# Redesigning an antibody Fv against a PRD domain protein from Dielma fastidiosa

The target, a PRD domain protein of the TIGR03582 family (possibly a single domain of it): MKLKYLDTILNNSDVSAEVSEEIVRCMKQVDEKLKQLKIEFSDENAEMVFTNHLVALTKRILSKEFIPDLDDSLMEGVSLQAMQLSEELVKDLFESHGCEVNKSELFLVATHIQLYLENRKDGKNNE

The starting Fv, with heavy (H:) and light (L:) chains each numbered sequentially: VH: EVQLVESGGGVVQPGRSLRLSCAASEFTFSKYGMHWVRQAPGKGLEWVALISYDGKRKYYADSVKGRFTISRDNSKNTLYLQMNSLRAEDTAVYYCARGSQVFAPALGGLDVWGQGTTVTVSS VL: EIVMTQSPAFMSATPGDKVNISCKASQDVLQYLNWYQQKPGEAAIFIIQEAQLRAPGISPRFSGSGYGTDFTLTINNIESEDAAYYFCLQGFFYPLTFGGGTKVEIK

Predicted structure:
Amino acid sequence: MKLKYLDTILNNSDVSAEVSEEIVRCMKQVDEKLKQLKIEFSDENAEMVFTNHLVALTKRILSKEFIPDLDDSLMEGVSLQAMQLSEELVKDLFESHGCEVNKSELFLVATHIQLYLENRKDGKNNE
Amino acid sequence: EVQLVESGGGVVQPGRSLRLSCAASEFTFSKYGMHWVRQAPGKGLEWVALISYDGKRKYYADSVKGRFTISRDNSKNTLYLQMNSLRAEDTAVYYCARGSQVFAPALGGLDVWGQGTTVTVSS
Amino acid sequence: EIVMTQSPAFMSATPGDKVNISCKASQDVLQYLNWYQQKPGEAAIFIIQEAQLRAPGISPRFSGSGYGTDFTLTINNIESEDAAYYFCLQGFFYPLTFGGGTKVEIK
């Protein structure tokens, strides 16, 4: 995760300076987890979109206003590995703010992790 | 230079069928969800259908359910729209569009659009 | 089905103006609100992804903001080539739904 994306995303957000500073702190912690898990994106647009999602998630955690339960139709196509990595990545973000881990939020993070997992596959066709 | 090129439009009578094709090039087609969007003359955009990257999940606007079928052939990099029981209100330019996320086809918008193919349904 | 309401339906602007276009969703769509520019007879062009991110190659004069149900597209220092229809699209719920559009004219 690149700090340059974070500046752009926060400049476009309608958040106070105090909320912005807390989001920066949270994103640094998530970035350390990304490094530990060796999760890297080769596509800059995919990395920027993921960073934007993590900022949106952090805002929901800070406001304690989580997404509604997702339709089962959105759950397909995401592997167990992507779900496990999603939890490892953001569990502490929830818990350090007094929130229980929300499964629908984990799934949304996992869709980006699945993109990473698919892009690691060298020369393989999906079908 | 990702490209989407639609074909198969034309003039048909109400009640007839038409099949649209969309040829994709310069990207890994099988990793993207694909959409059809239409625009009636002088009107706004209407989302028509979506098919997941692997072809297993299909979603339709209520206006076309039961009449239209979206499909894809990943070996030919081609998206299809089978339009049965055509009505005058189906008259539109039909656009093929790529989902912007590699994996979650409904989330994140439509990042590449074709130039469209025109379907006219009239007696 | 999620109704997307754009306002205004029509506006006229002078080069150099800052213009805002509003899009309101009938239900919470989180950040999954996208903006498109369409000139007559052309395919739509992707401008803003996920409420606030400029699509690749889009001028920094365009910016997006909002979350949940209320979203804004802002065009700073508007230019004559920005005359177009602008549409929002929510991508969180099926069916995907577009706003009714905003026609922007430049004088």

Every structure and binding outcome here was predicted by computation, not measured.

## L: leucine 30 to aspartate

L:Leu30, in CDR-L1, rested against the target's Ile67. Bearing aspartate there, the binder was predicted to bind less strongly. The new side chain formed a salt bridge with target Arg60, but the Ile67 packing disappeared, as did L:Gln31's hydrogen bond to Arg60. The charge may have displaced a useful partner, and the parent sequence stayed.

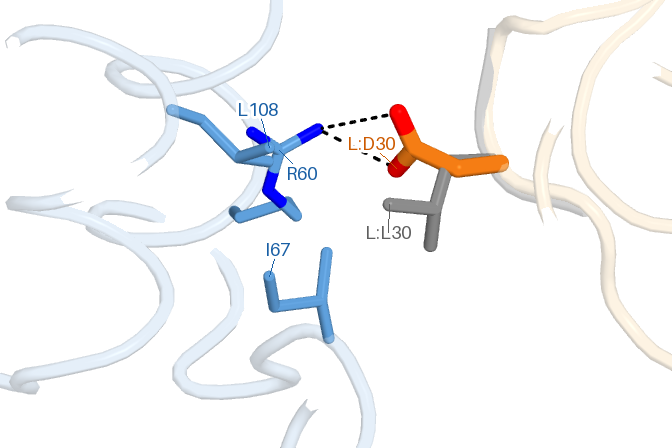
L: leucine 30 (gray) to aspartate (orange), with target Arg60, Ile67 and Leu108 in blue. Only one of the repeated predictions is pictured each time, with dashes for its possible hydrogen bonds; the description keeps to bonds found in a majority of the models.

## H: tyrosine 59 to phenylalanine

H:Tyr59, in CDR-H2, leaned on target Ser73. With phenylalanine in its place, the modelled Fv bound about as before. The ring now only grazed Ser73, suggesting that this contact and the hydroxyl mattered little. The substitution was dropped.

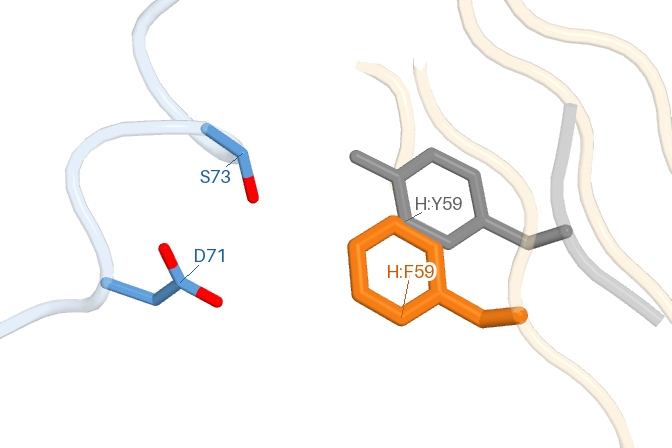
H: tyrosine 59 to phenylalanine, beside target Asp71 and Ser73.

## H: arginine 57 to isoleucine and L: arginine 54 to glutamate

H:Arg57, in CDR-H2, packed against target Ser73 and Glu76 and formed a salt bridge with the latter. L:Arg54, in CDR-L2, skimmed target Met48. For this pair, the predicted verdict was neutral. Both replacements made only glancing contact, so the lost salt bridge seemed dispensable, at least in this combination. Neither was kept.

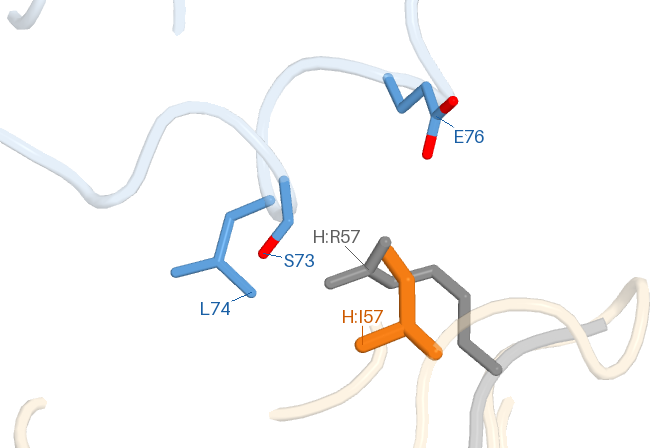
H: arginine 57 to isoleucine, with target Ser73, Leu74 and Glu76.

## L: leucine 53 to tyrosine

L:Leu53, in CDR-L2, nestled against Met48, Val49 and Asn52 on a target helix. After the change to tyrosine, the binder showed a large loss in predicted affinity relative to the parent sequence. The candidate could not be placed reliably on the target and was discarded. Perhaps the ring was too bulky for this spot.

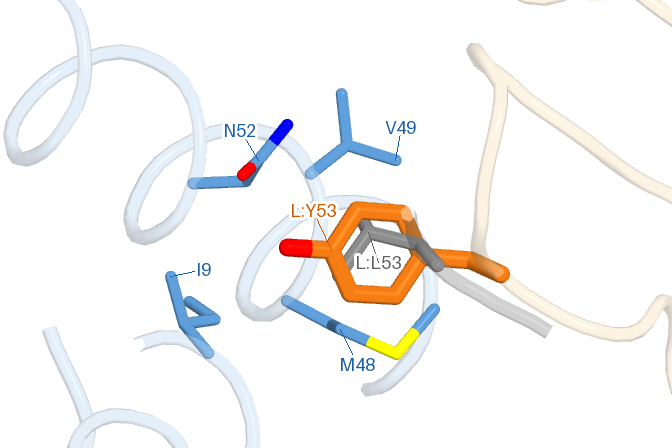
L: leucine 53 to tyrosine, with target Ile9, Met48, Val49 and Asn52.

## H: serine 30 to alanine

H:Ser30, in CDR-H1, had no lasting contact with the target. The effect of alanine on computed binding was neutral. It made no steady contact either, which probably explained the indifference, and serine stayed.

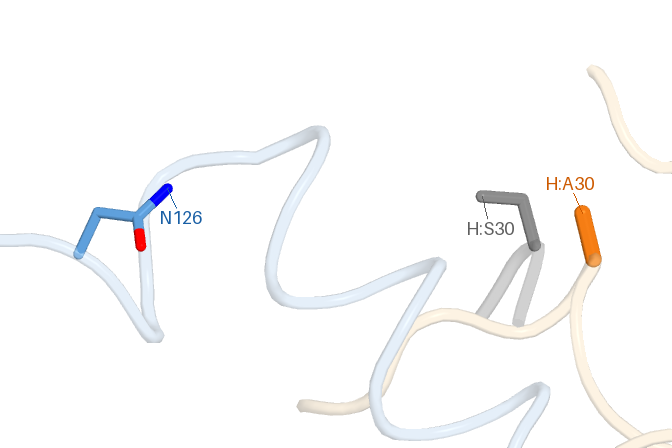
H: serine 30 to alanine, shown with target Asn126.

## H: glutamine 101 to histidine

H:Gln101, in CDR-H3, brushed target Val49 and His112. Bearing histidine, the binder had essentially unchanged predicted strength. The ring hydrogen-bonded to target Thr111 and packed against it and His112, while H:Arg57 and H:Phe103 lost packing on target Glu76 and Gly77, respectively. Gains and losses may have cancelled, and the candidate was set aside.

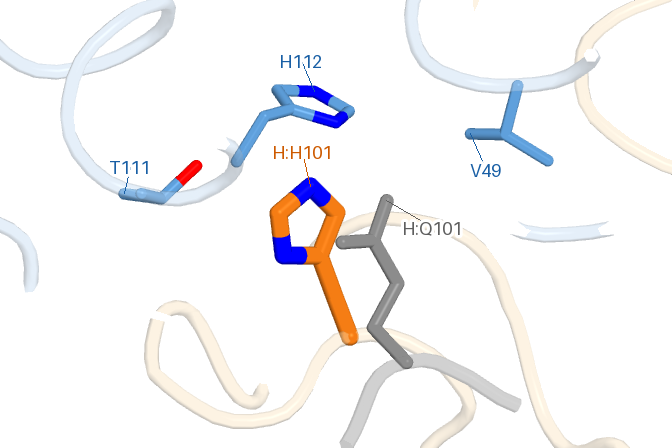
H: glutamine 101 to histidine, near target Val49, Thr111 and His112.

## H: tyrosine 59 to valine

H:Tyr59 still lay against target Ser73. Given valine instead, the Fv was expected to bind much as before. The shorter side chain fell out of steady contact, implying that no ring was needed here. The parent sequence was unchanged.

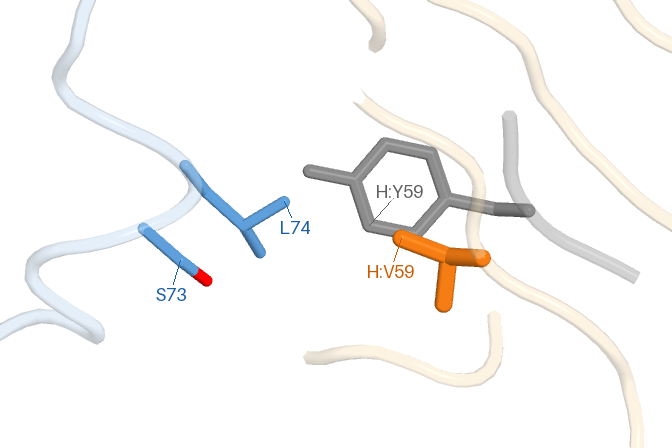
H: tyrosine 59 to valine, with target Ser73 and Leu74.

## L: glutamine 52 to leucine and L: tyrosine 94 to histidine

L:Gln52, in CDR-L2, hydrogen-bonded to target Ser13 and Asn52, and held target Asn12 through packing and a backbone hydrogen bond. L:Tyr94, in CDR-L3, grazed target Ser73 and Leu74. Looking at both substitutions, the computed verdict was favorable, and this candidate became the parent sequence.

Leucine preserved the hold on Asn12 but gave up the other hydrogen bonds, while histidine only skimmed target Asp71 and Ser73. These contacts did not explain the gain, and neither substitution could be credited alone.

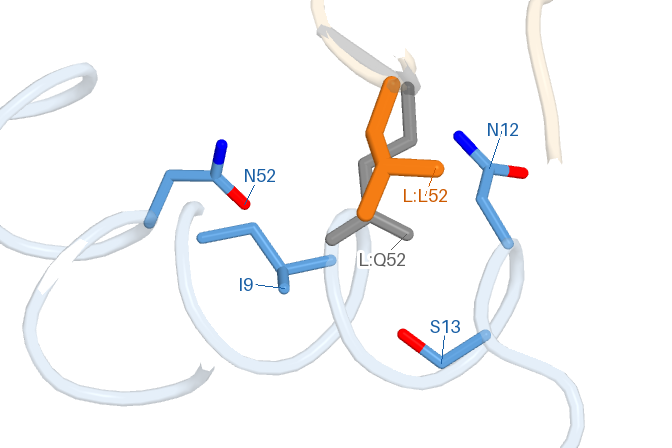
L: glutamine 52 to leucine, with target Ile9, Asn12, Ser13 and Asn52.

## H: phenylalanine 103 to aspartate

H:Phe103, in CDR-H3, lay across target Leu115 and Glu118. After the switch to aspartate, predicted affinity fell below that of the parent sequence. The Leu115 packing was gone, and the new carboxylate sat close to Glu118, where like charges probably repelled. Phenylalanine was retained.

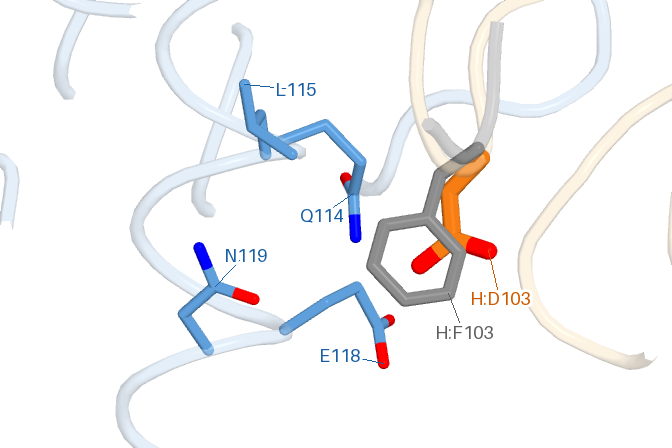
H: phenylalanine 103 to aspartate, with target Gln114, Leu115, Glu118 and Asn119.

## L: phenylalanine 92 to leucine

L:Phe92, in CDR-L3, covered target Leu70, Leu74 and Leu108. The predicted effect of leucine was neutral. It touched Leu70 and Leu74 only lightly, but H:Leu107 and L:Tyr32 picked up Leu108, possibly compensating. The substitution was not carried forward.

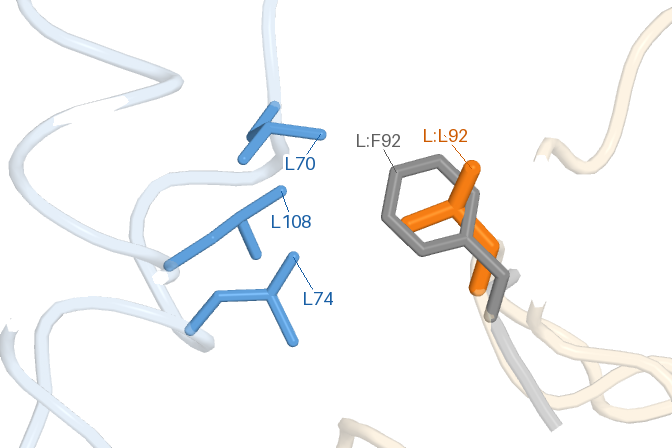
L: phenylalanine 92 to leucine, beside target Leu70, Leu74 and Leu108.

## H: serine 52 to threonine and L: leucine 30 to asparagine

H:Ser52, in CDR-H2, made no consistent target contact, while L:Leu30 packed against target Ile67. Bearing both substitutions, the binder held about the same modelled strength. Threonine stayed clear of the target, and asparagine just reached Arg60 and Ile67. New hydrogen bonds from CDR-H2 to target Ser73 and the Gly77 backbone may have offset lost light-chain contacts. Neither substitution was adopted.

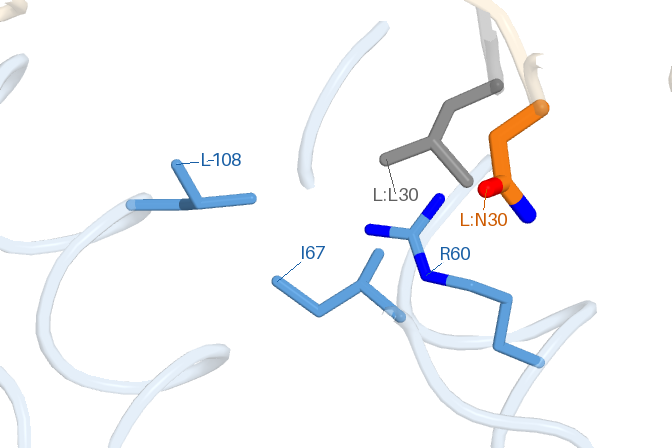
L: leucine 30 to asparagine, with target Arg60, Ile67 and Leu108.

## H: tyrosine 59 to histidine and L: leucine 53 to phenylalanine

In this parent sequence, H:Tyr59 packed against target Ser73 and hydrogen-bonded to Glu76, and L:Leu53 sat on target Met48, Val49 and Asn52. With both replaced, the Fv was predicted to bind far less readily, and the candidate was dropped.

Histidine merely grazed target Leu74. Phenylalanine traded Val49 for Ile9, and its neighbors L:Glu50 and L:Leu52 lost their backbone hydrogen bonds to the target. Earlier candidates made crowding at L:53 the likelier cause, though this pair could not prove it.

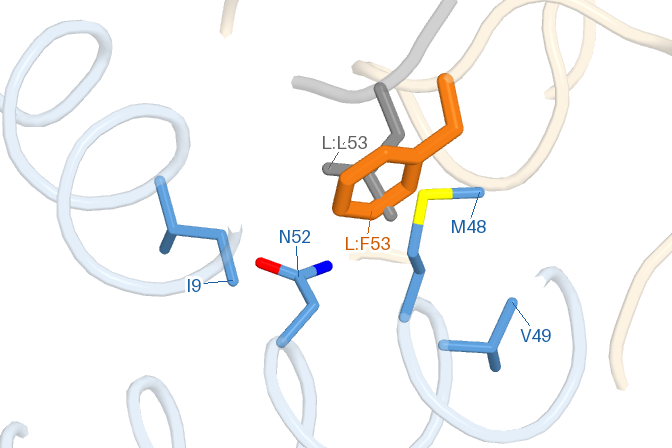
L: leucine 53 to phenylalanine, with target Ile9, Met48, Val49 and Asn52.

## H: glutamine 101 to arginine

H:Gln101 still made only slight contact with target Val49 and His112. For arginine, the predicted verdict was favorable, and it entered the parent sequence. It hydrogen-bonded to both Thr111 and His112 on the target, and nearby H:Ala104 settled against Thr111. Its length and branched polar tip probably let it bridge these residues, as histidine had not.

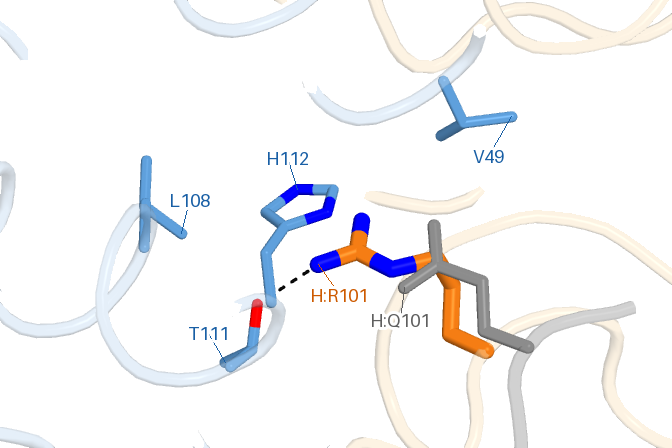
H: glutamine 101 to arginine, with target Val49, Leu108, Thr111 and His112.

## L: glutamate 50 to leucine

L:Glu50, in CDR-L2, made a backbone hydrogen bond to target Asn52. After the change to leucine, computed affinity dropped sharply relative to the parent sequence. Leucine packed against target Val49, but the Asn52 bond vanished, along with H:Arg101's bonds to Thr111 and His112. Glutamate may have supported this polar network, and it was kept.

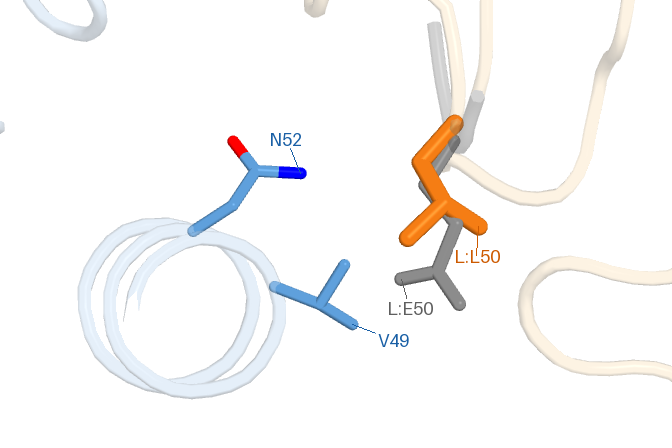
L: glutamate 50 to leucine, beside target Val49 and Asn52.

## L: glutamine 31 to serine

L:Gln31, in CDR-L1, hydrogen-bonded to target His53 and Arg60. The effect of serine on predicted binding was a large reduction. The Fv shifted, leaving serine faintly touching target Val49 and Asn52. H:Arg101 lost its hydrogen bonds, and H:Asp54 came near the like-charged target Glu76. Serine was probably too short to anchor the pose, so glutamine stayed.

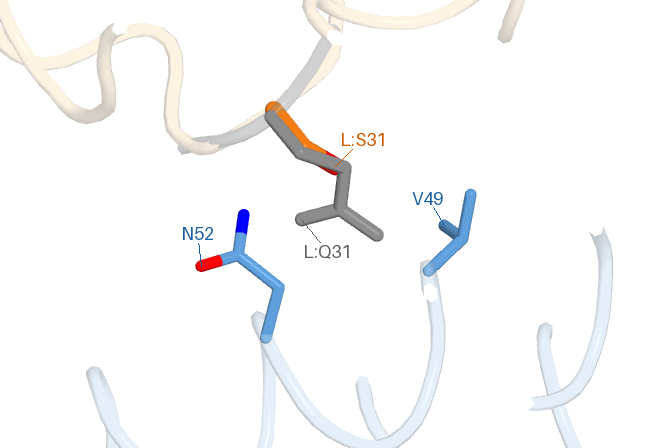
L: glutamine 31 to serine, with the old binder overlaid on the new pose and target Val49 and Asn52 shown.

## L: leucine 30 to tyrosine

L:Leu30 still rested on target Ile67. Bearing tyrosine, the binder was predicted to bind more strongly and became the parent sequence. The ring spanned Ile67 and Pro68, while L:Phe92 moved from target Leu70 onto Ile67 and L:Gln31 gained packing against target Ala56. A broad aromatic face likely suited this nonpolar stretch of loop.

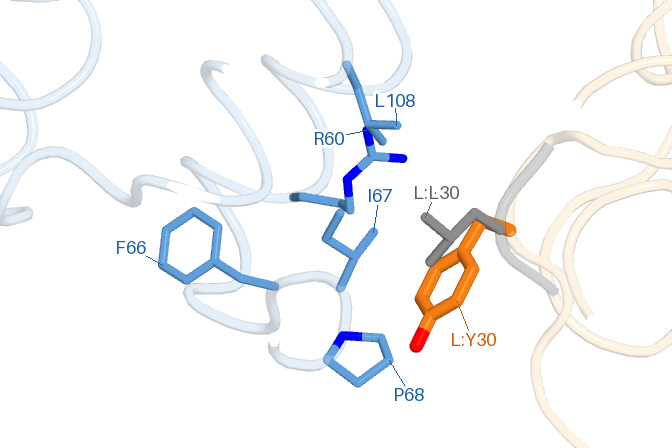
L: leucine 30 to tyrosine, with target Arg60, Phe66, Ile67, Pro68 and Leu108.

## L: leucine 53 to isoleucine

L:Leu53 now packed against target Ile9, Met48, Val49 and Asn52. With isoleucine there, the modelled Fv bound about as before. The same packing survived, although L:Leu52 lost its backbone bond to target Asn12. Matching size and hydrophobicity probably made the swap tolerable, but leucine was retained.

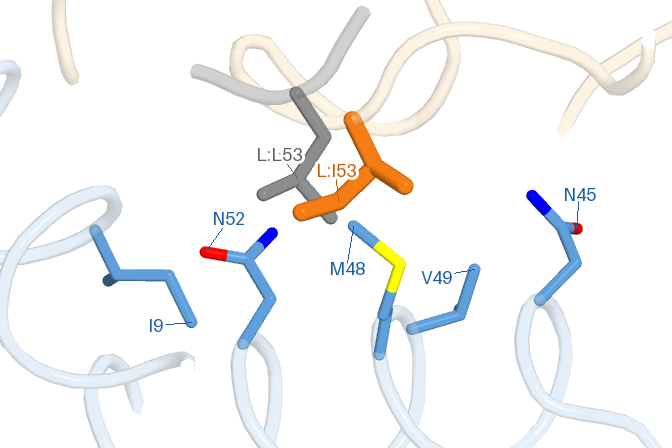
L: leucine 53 to isoleucine, with target Ile9, Asn45, Met48, Val49 and Asn52.

## The resulting design

The best design carried H: glutamine 101 to arginine, together with the light-chain substitutions leucine 30 to tyrosine, glutamine 52 to leucine and tyrosine 94 to histidine. It was predicted to bind far better than the starting Fv, with a confidently modelled interface.

Its sequence: VH: EVQLVESGGGVVQPGRSLRLSCAASEFTFSKYGMHWVRQAPGKGLEWVALISYDGKRKYYADSVKGRFTISRDNSKNTLYLQMNSLRAEDTAVYYCARGSRVFAPALGGLDVWGQGTTVTVSS VL: EIVMTQSPAFMSATPGDKVNISCKASQDVYQYLNWYQQKPGEAAIFIIQEALLRAPGISPRFSGSGYGTDFTLTINNIESEDAAYYFCLQGFFHPLTFGGGTKVEIK

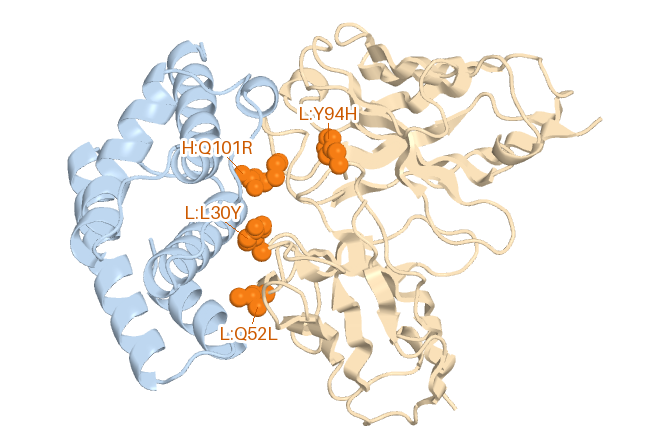
The final complex, with the target pale blue, the binder pale orange and the substituted side chains as orange spheres.

## What this target wants

The predictions favored a compact aliphatic side chain at L:53 against target Met48 and Val49, and an aromatic one at L:30 over target Ile67 and Pro68. Long polar side chains suited the helices: glutamine at L:31 for target His53 and Arg60, glutamate at L:50 beside target Asn52, and arginine at H:101 for target Thr111 and His112. L:Leu52 and L:His94 were favored as a pair, while H:30, H:59 and L:92 tolerated the single substitutions tried.

The models argued against rings at L:53, a short side chain at L:31, leucine at L:50, and aspartate at L:30 or at H:103, next to target Glu118. A new salt bridge or packing contact did not raise predicted affinity when it came at the expense of the hydrogen bonds made by L:Gln31 or H:Arg101.